User: The target is sirohydrochlorin chelatase from Vampirovibrio. Its site combines helices and loops, with hydrophobic side chains among charged ones.

Target: MTSTHTAATRLVLLAHGSRDPRWQAPFVDLLNKARQQLGESAVDLAYMEMCAPSLLDIAEPAYQQGVRQIKVLPLFMSAGGHVSKDLPMLAEQVMMAFDGLEVDILPPVGEHDTVIAAFLSVITQSAQSNCPIS

Starting nanobody: DVQLVESGGGLVQAGGSLGLSCAASGTIFEIRLVGWYRQAPGKQREMVATSLSKVGPKYADSAKGRFTISRDNAKNTVYLQMNSLKPEDTAVYYCNYLIRDSRGGNFLYWGQGTQVTVSS

Folding the sequences together gives this model.
């Protein structure tokens, strides 16, 4: 008799990927910080292409552990280009492969007002000399 | 580099059958996932069937009981047998492969498509 974990939700941070492992380090650091706040099994990191793990590499073991909802947070400025076409189709293939799995693609981080505000803060500080005033 | 070539499309009467194939050429390390999609004029591309290497085949509701996906890993070829065809099945059919390279990267490849036309 298999028990179903209710509300077992996995957040997957999705980066584009690169063949250069130095490009990956900031994302791994972000993952570690997110896990410290949310729990080790609450957040995973995947790459769209070029390096492991992919969304599929994350989804299969999560499903076997009882996860039935995956939320994908794209770590992009926007959802344009090849990502906007390929990611939904891959998500659909993953959902079809694993009965009862839901995969929801969240808006990319760059479209969130909080991120835009943080970018503007850095831009404003960079345009001013090294004299930060409230 | 990997190339996918679909074949087997054509014109068929409603109720008929067609077999599609999708051959992959090039250096292939591991095939993780294969699939068939279709796109009718004016519509978005939609999944028809998929096969994950360790999970049996899965089908969209519109294809269940009529279509069968299979694969021959020795030839790097995936097939779609389509039976009891309906005019609504008229579309360009595309295959895709998710291929893992030797460094653990995953890459999604698409074929150029093959036309299937089902006349009433």
């Amino acid at each position: 008799m298999t028990s179903t974990h209710t509300a077992a939700t996995r957040l997957v941070l999705l980066a584009h990927g690169s063949r250069d492992p130095r490009w990956q380090a900031p994302f791994v650091d972000l993952l570690n910080k997110a896990r410290q706040q949310l729990g080790e099994s609450a957040v995973d990191l995947a790459y769209m292409e070029m390096c492991a793990p992919s969304l599929l590499d994350i989804a299969e073991p999560a499903y076997q552990q009882g996860v039935r909802q995956i939320k994908v947070l794209p770590l992009f400025m926007s959802a344009g280009g090849h990502v906007s076409k390929d990611l939904p189709m891959l998500a659909e293939q993953v959902m079809m492969a694993f009965d009862g799995l839901e995969v929801d693609i969240l808006p990319p981080v760059g479209e969130h007002d909080t991120v835009i505000a943080a970018f503007l803060s850095v831009i404003t500080q960079s345009a001013q000399s090294n004299c930060p005033i409230s | 580099d990997v190339q996918l070539v679909e074949s087997g499309g054509g014109l068929v009467q409603a109720g008929g059958s067609l077999g599609l194939s999708c051959a992959a050429s090039g250096t292939i390390f591991e095939i993780r996932l294969v699939g068939w999609y279709r796109q009718a004029p004016g519509k978005q591309r939609e999944m028809v069937a998929t096969s994950l290497s360790k999970v049996g085949p899965k089908y969209a509701d519109s294809a269940k009981g009529r279509f069968t996906i299979s694969r021959d890993n020795a030839k790097n070829t995936v097939y779609l047998q389509m039976n009891s065809l309906k005019p609504e099945d008229t579309a360009v059919y595309y295959c895709n492969y998710l291929i893992r390279d030797s460094r653990g990267g995953n890459f999604l490849y698409w074929g150029q498509g093959t036309q299937v036309t089902v006349s009433s």

Expert: Every structure and outcome here comes from computation, not from an assay. Numbering runs sequentially along each chain, without an antibody scheme. Edits go into the template, the best binder so far, and the residues they touch are the target's.

User: Step 1 is L to M at position 98 and N to L at 106. L98 rests on target L56; N106 hydrogen-bonds to S54 and D57. True or false: predicted binding weakens.

Expert: True, greatly, and no reliable pose emerges. Losing the hydrogen bonds may matter, but either edit could be responsible.

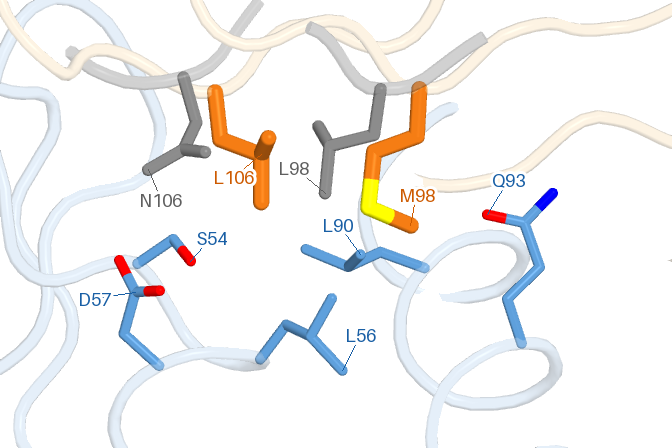
Edits to M98 and L106 near target S54, L56 and D57, with old side chains gray, new ones orange and target residues blue. Dashes in these pictures mark polar contacts in a single prediction; a bond that most other predictions lack is treated as absent in the text.

User: Step 2 is L to Y at position 98 and F to Y at 107. L98 touches L56; F107 touches R19 and M50. Is predicted affinity gained or lost?

Expert: Gained, and this becomes the template. Y98 reaches both L56 and L90, while Y107 contacts E49 and hydrogen-bonds to R19 and the M50 backbone. Binder V55 gains contact with F98, though N106 loses its D57 bond. Broader packing and the added hydroxyl at 107 plausibly help.

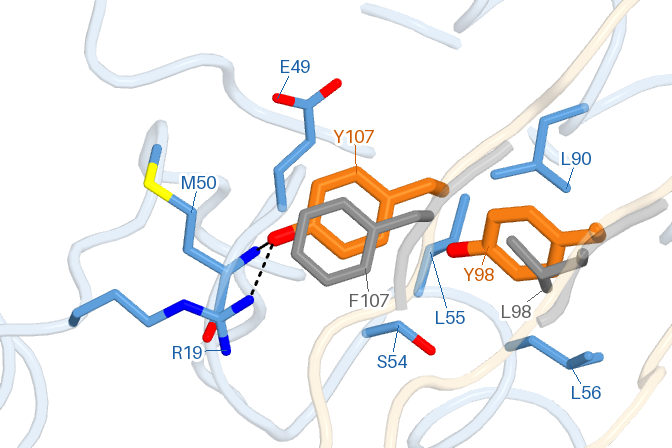
Edits to Y98 and Y107 near target R19, M50, L56 and L90.

User: Step 3 is R to K at position 32, which touches L56 and forms a salt bridge with D57. Which way does predicted binding move?

Expert: Downward. Lysine keeps both contacts and hydrogen-bonds to S54, but binder Y107 loses its M50 backbone bond, possibly explaining the drop.

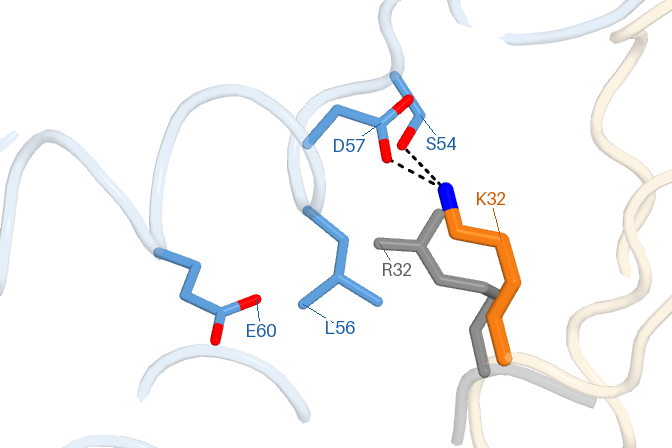
The edit to K32 near target S54, L56 and D57.

User: Step 4 is G to R at position 104 and Y to H at 107. G104 bonds backbone to backbone with A52; Y107 bonds to R19 and M50. Is this predicted to bind better?

Expert: No, far worse, with no dependable placement. Arginine may crowd the backbone pairing, or histidine may fall short of tyrosine's partners.

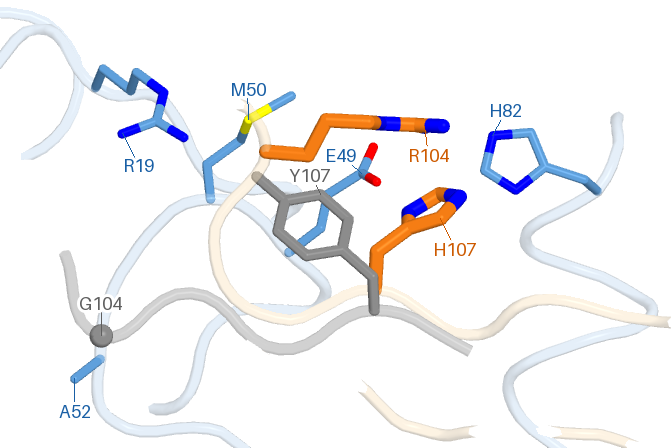
Edits to R104 and H107 near target R19, M50 and A52.

User: Step 5 is D to L at position 101 and G to A at 104. D101 pairs with R19, G104 with A52. What is the impact?

Expert: Predicted binding strength falls sharply, leaving the pose uncertain. Leucine cannot form the salt bridge, and alanine may restrict the loop.

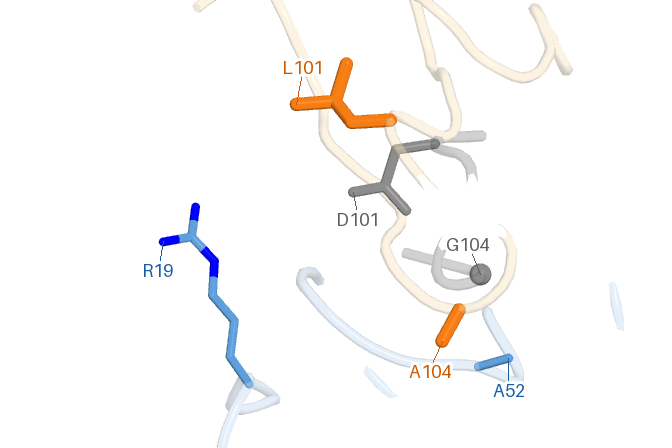
Edits to L101 and A104 near target R19 and A52.

User: Step 6 is Y to L at position 98, which touches L56 and L90. True or false: modelled binding loosens.

Expert: True. Leucine reaches only L56, and binder Y107 loses its M50 backbone bond. This reversal isolates a benefit from Y98, probably because its ring spans both target leucines.

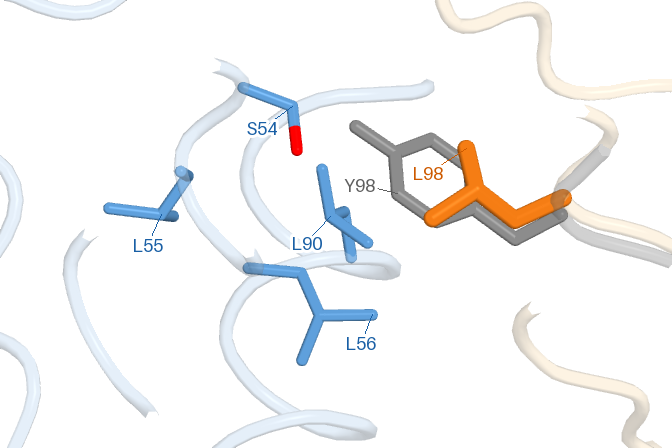
The edit to L98 near target L56 and L90.

User: Step 7 is N to L at position 96 and R to L at 100. N96 hydrogen-bonds to Q93; R100 pairs with D57. Is affinity gained or lost?

Expert: A large loss is predicted, without a trustworthy pose. Leucine can make neither polar interaction, a likely cause.

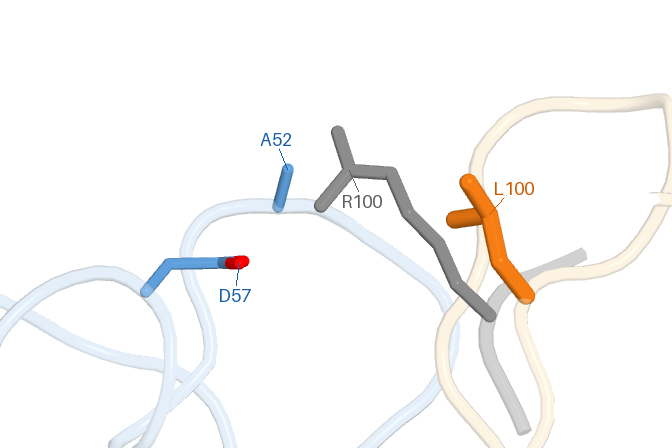
The edit to L100 near target A52 and D57.

User: Step 8 is L to E at position 52 and K to M at 58. L52 touches L56, A97 and F98; K58 touches M96 and A97 and pairs with D99. Where does predicted binding go?

Expert: Steeply downward, with the placement unresolved. Adding charge to a hydrophobic patch and removing a salt bridge could both hurt.

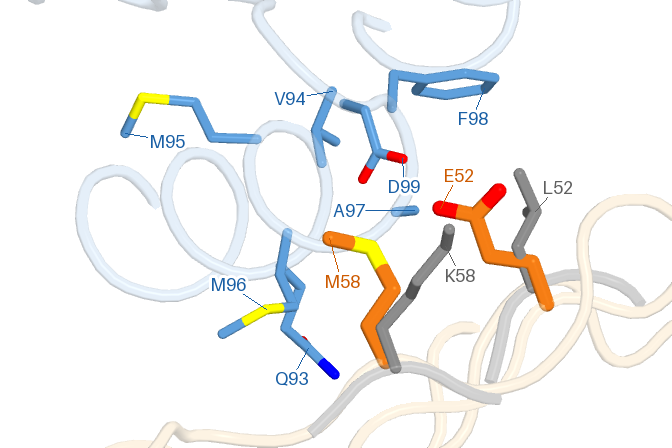
Edits to E52 and M58, laid onto the template's pose, near target M96, A97, F98 and D99.

User: Step 9 is V to I at position 55 and N to K at 106. V55 touches F98; N106 touches S54. Is this the better binder?

Expert: No, it is predicted far worse and has no convincing pose. The old contacts do not explain why.

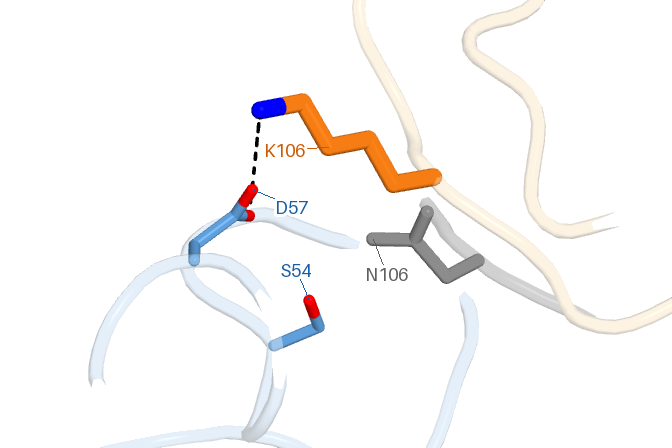
The edit to K106 near target S54 and D57.

User: Step 10 is L to Y at position 33, in CDR1, against L56 and Q93. What happens to binding strength?

Expert: It is predicted to drop greatly, and the binder cannot be placed reliably. Tyrosine is probably too bulky here.

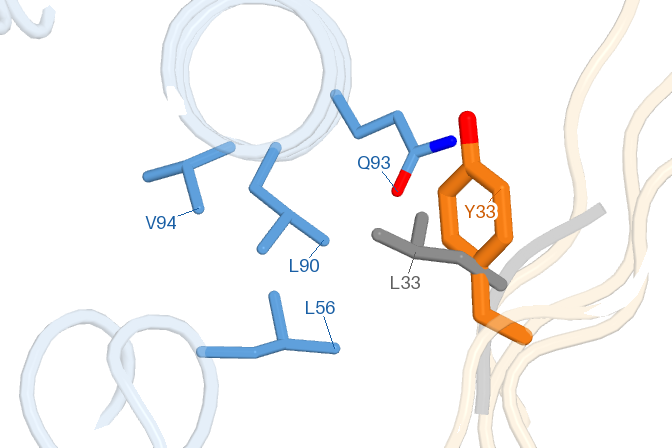
The edit to Y33 near target L56, L90 and Q93.

User: Step 11 is R to V at position 32 and N to M at 106. R32 contacts L56 and D57; N106 touches S54. True or false: predicted binding weakens.

Expert: False; it is roughly equal, so the template stays. V32 grazes L56, and M106 rests on S54. Binder V34 and Y37 gain bonds to Q93, while Y37 loses packing against M89. The gains may offset the missing salt bridge.

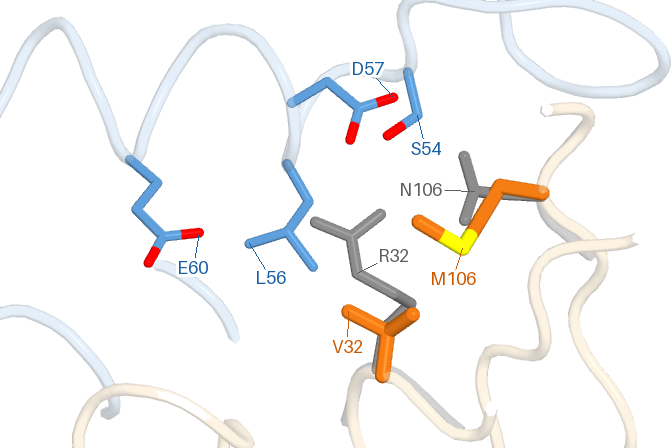
Edits to V32 and M106 near target S54, L56 and D57.

User: Step 12 is R to D at position 103, which lies against target R19 despite their like charges. Is predicted affinity gained or lost?

Expert: Lost, heavily. Aspartate offers the opposite charge but finds no lasting contact. Arginines can stack, and that packing may outweigh their repulsion.

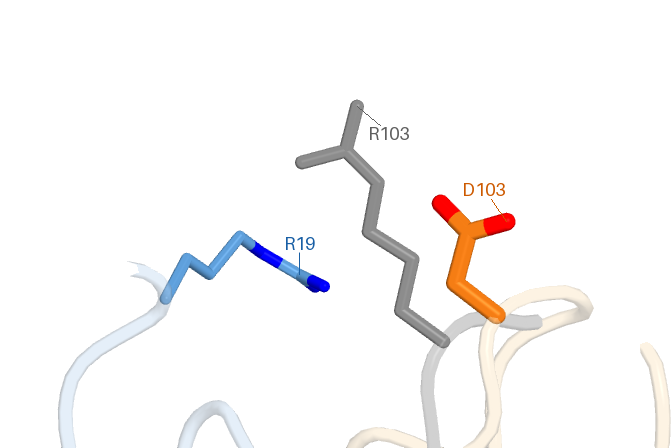
The edit to D103 near target R19.

User: Step 13 is Y to K at position 59 and D to M at 101. Y59 brushes M96; D101 pairs with R19. Which way does modelled binding move?

Expert: Far downward, with no credible pose. The lost salt bridge is again a suspect, though it is not isolated.

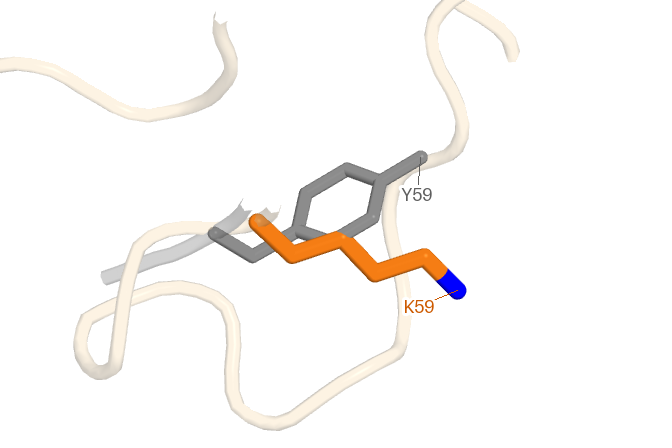
The edit to K59, with no target residue close enough to draw.

User: Step 14 is D to E at position 101 and N to I at 106, which contact R19 and S54 respectively. Is this predicted to bind better?

Expert: No, much worse, and its placement is uncertain. Glutamate keeps the charge, so its extra length or isoleucine's branching may be at fault.

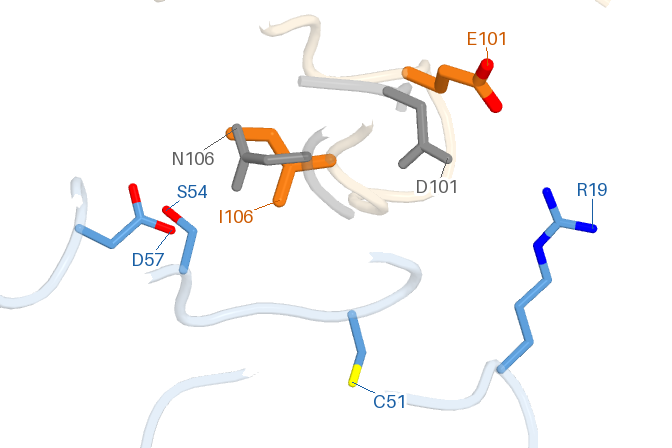
Edits to E101 and I106 near target R19, S54 and D57.

User: Step 15 is L to H at position 52, in CDR2, against L56, A97 and F98. What is the impact?

Expert: Computed binding strength decreases sharply, with no clear pose. A polar ring probably suits this hydrophobic patch poorly.

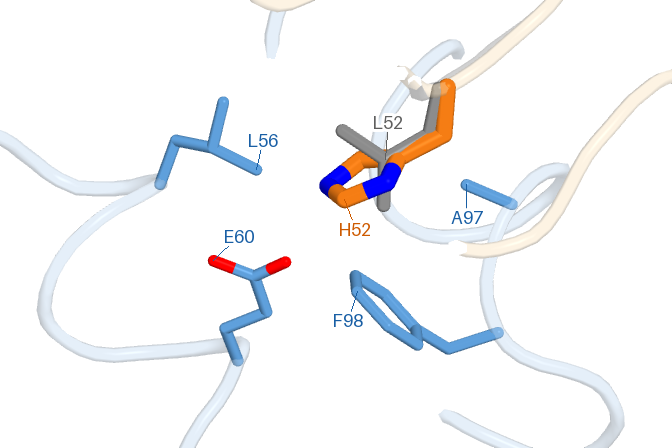
The edit to H52 near target L56, A97 and F98.

User: Step 16 is N to S at position 106, in CDR3, against S54. True or false: predicted binding loosens.

Expert: False; it tightens, and this becomes the template. Serine lightly brushes M48, E49, M50 and S54. Its small size may let the loop settle, though such faint contacts explain little.

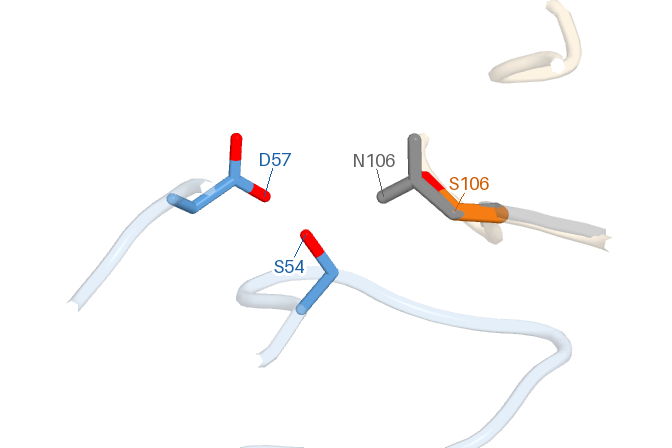
The edit to S106 near target S54 and D57.

User: Step 17 is V to T at position 34 and V to G at 55. V34 grazes Q93; V55 touches F98. Is predicted affinity gained or lost?

Expert: Gained, and both edits enter the template. The T34 backbone hydrogen-bonds to Q93, while G55 has no persistent contact. Binder T50 now packs against Q93 in place of Y37. A better fit around Q93 may help, but neither edit can be credited alone.

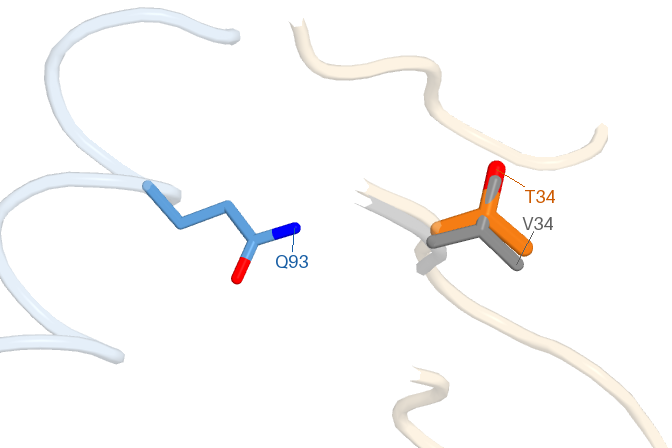
The edit to T34 near target Q93.

User: Step 18 is K to R at position 58 and R to L at 100. K58 contacts M96, A97 and D99; R100 pairs with D57. Where does predicted binding go?

Expert: Far downward. R58 keeps M96 and D99 but loses A97, L100 makes no stable contact, and binder R32 loses a salt bridge to E60. Weaker pairing with the acidic helix is a plausible cause.

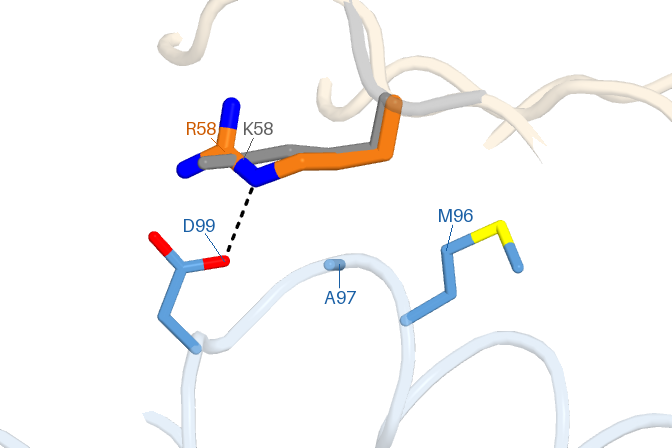
The edit to R58 near target M96, A97 and D99.

User: Which design is best overall?

Expert: The template from step 17, carrying T34, G55, Y98, S106 and Y107. It is predicted to bind far better than the start, with a confidently modelled interface.

Final sequence: DVQLVESGGGLVQAGGSLGLSCAASGTIFEIRLTGWYRQAPGKQREMVATSLSKGGPKYADSAKGRFTISRDNAKNTVYLQMNSLKPEDTAVYYCNYYIRDSRGGSYLYWGQGTQVTVSS

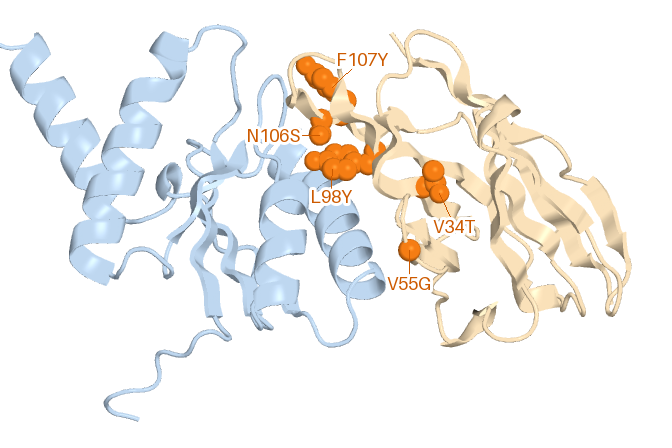
The final complex, with the target pale blue, the binder pale orange and side chains changed from the start as orange spheres.

User: What does this target want from a binder?

Expert: The predictions favor well-fitted hydrophobic side chains around target L56, L90 and F98: tyrosine at binder position 98 and leucine at 52, with leucine also at 33. Target Q93 takes hydrogen bonds from binder T50, N96 and the T34 backbone, while unedited framework residues cover target M89 and M96.

At the target's loops, they favor binder Y107 and R103 against R19, and a small serine at 106. Binder D101, G104 and the positive K58 and R100 also look worth keeping, although they change only in paired edits.

They disfavor a bulky ring at binder position 33, polarity at 52, lysine at 32 and aspartate at 103, however attractive that charge reversal looks.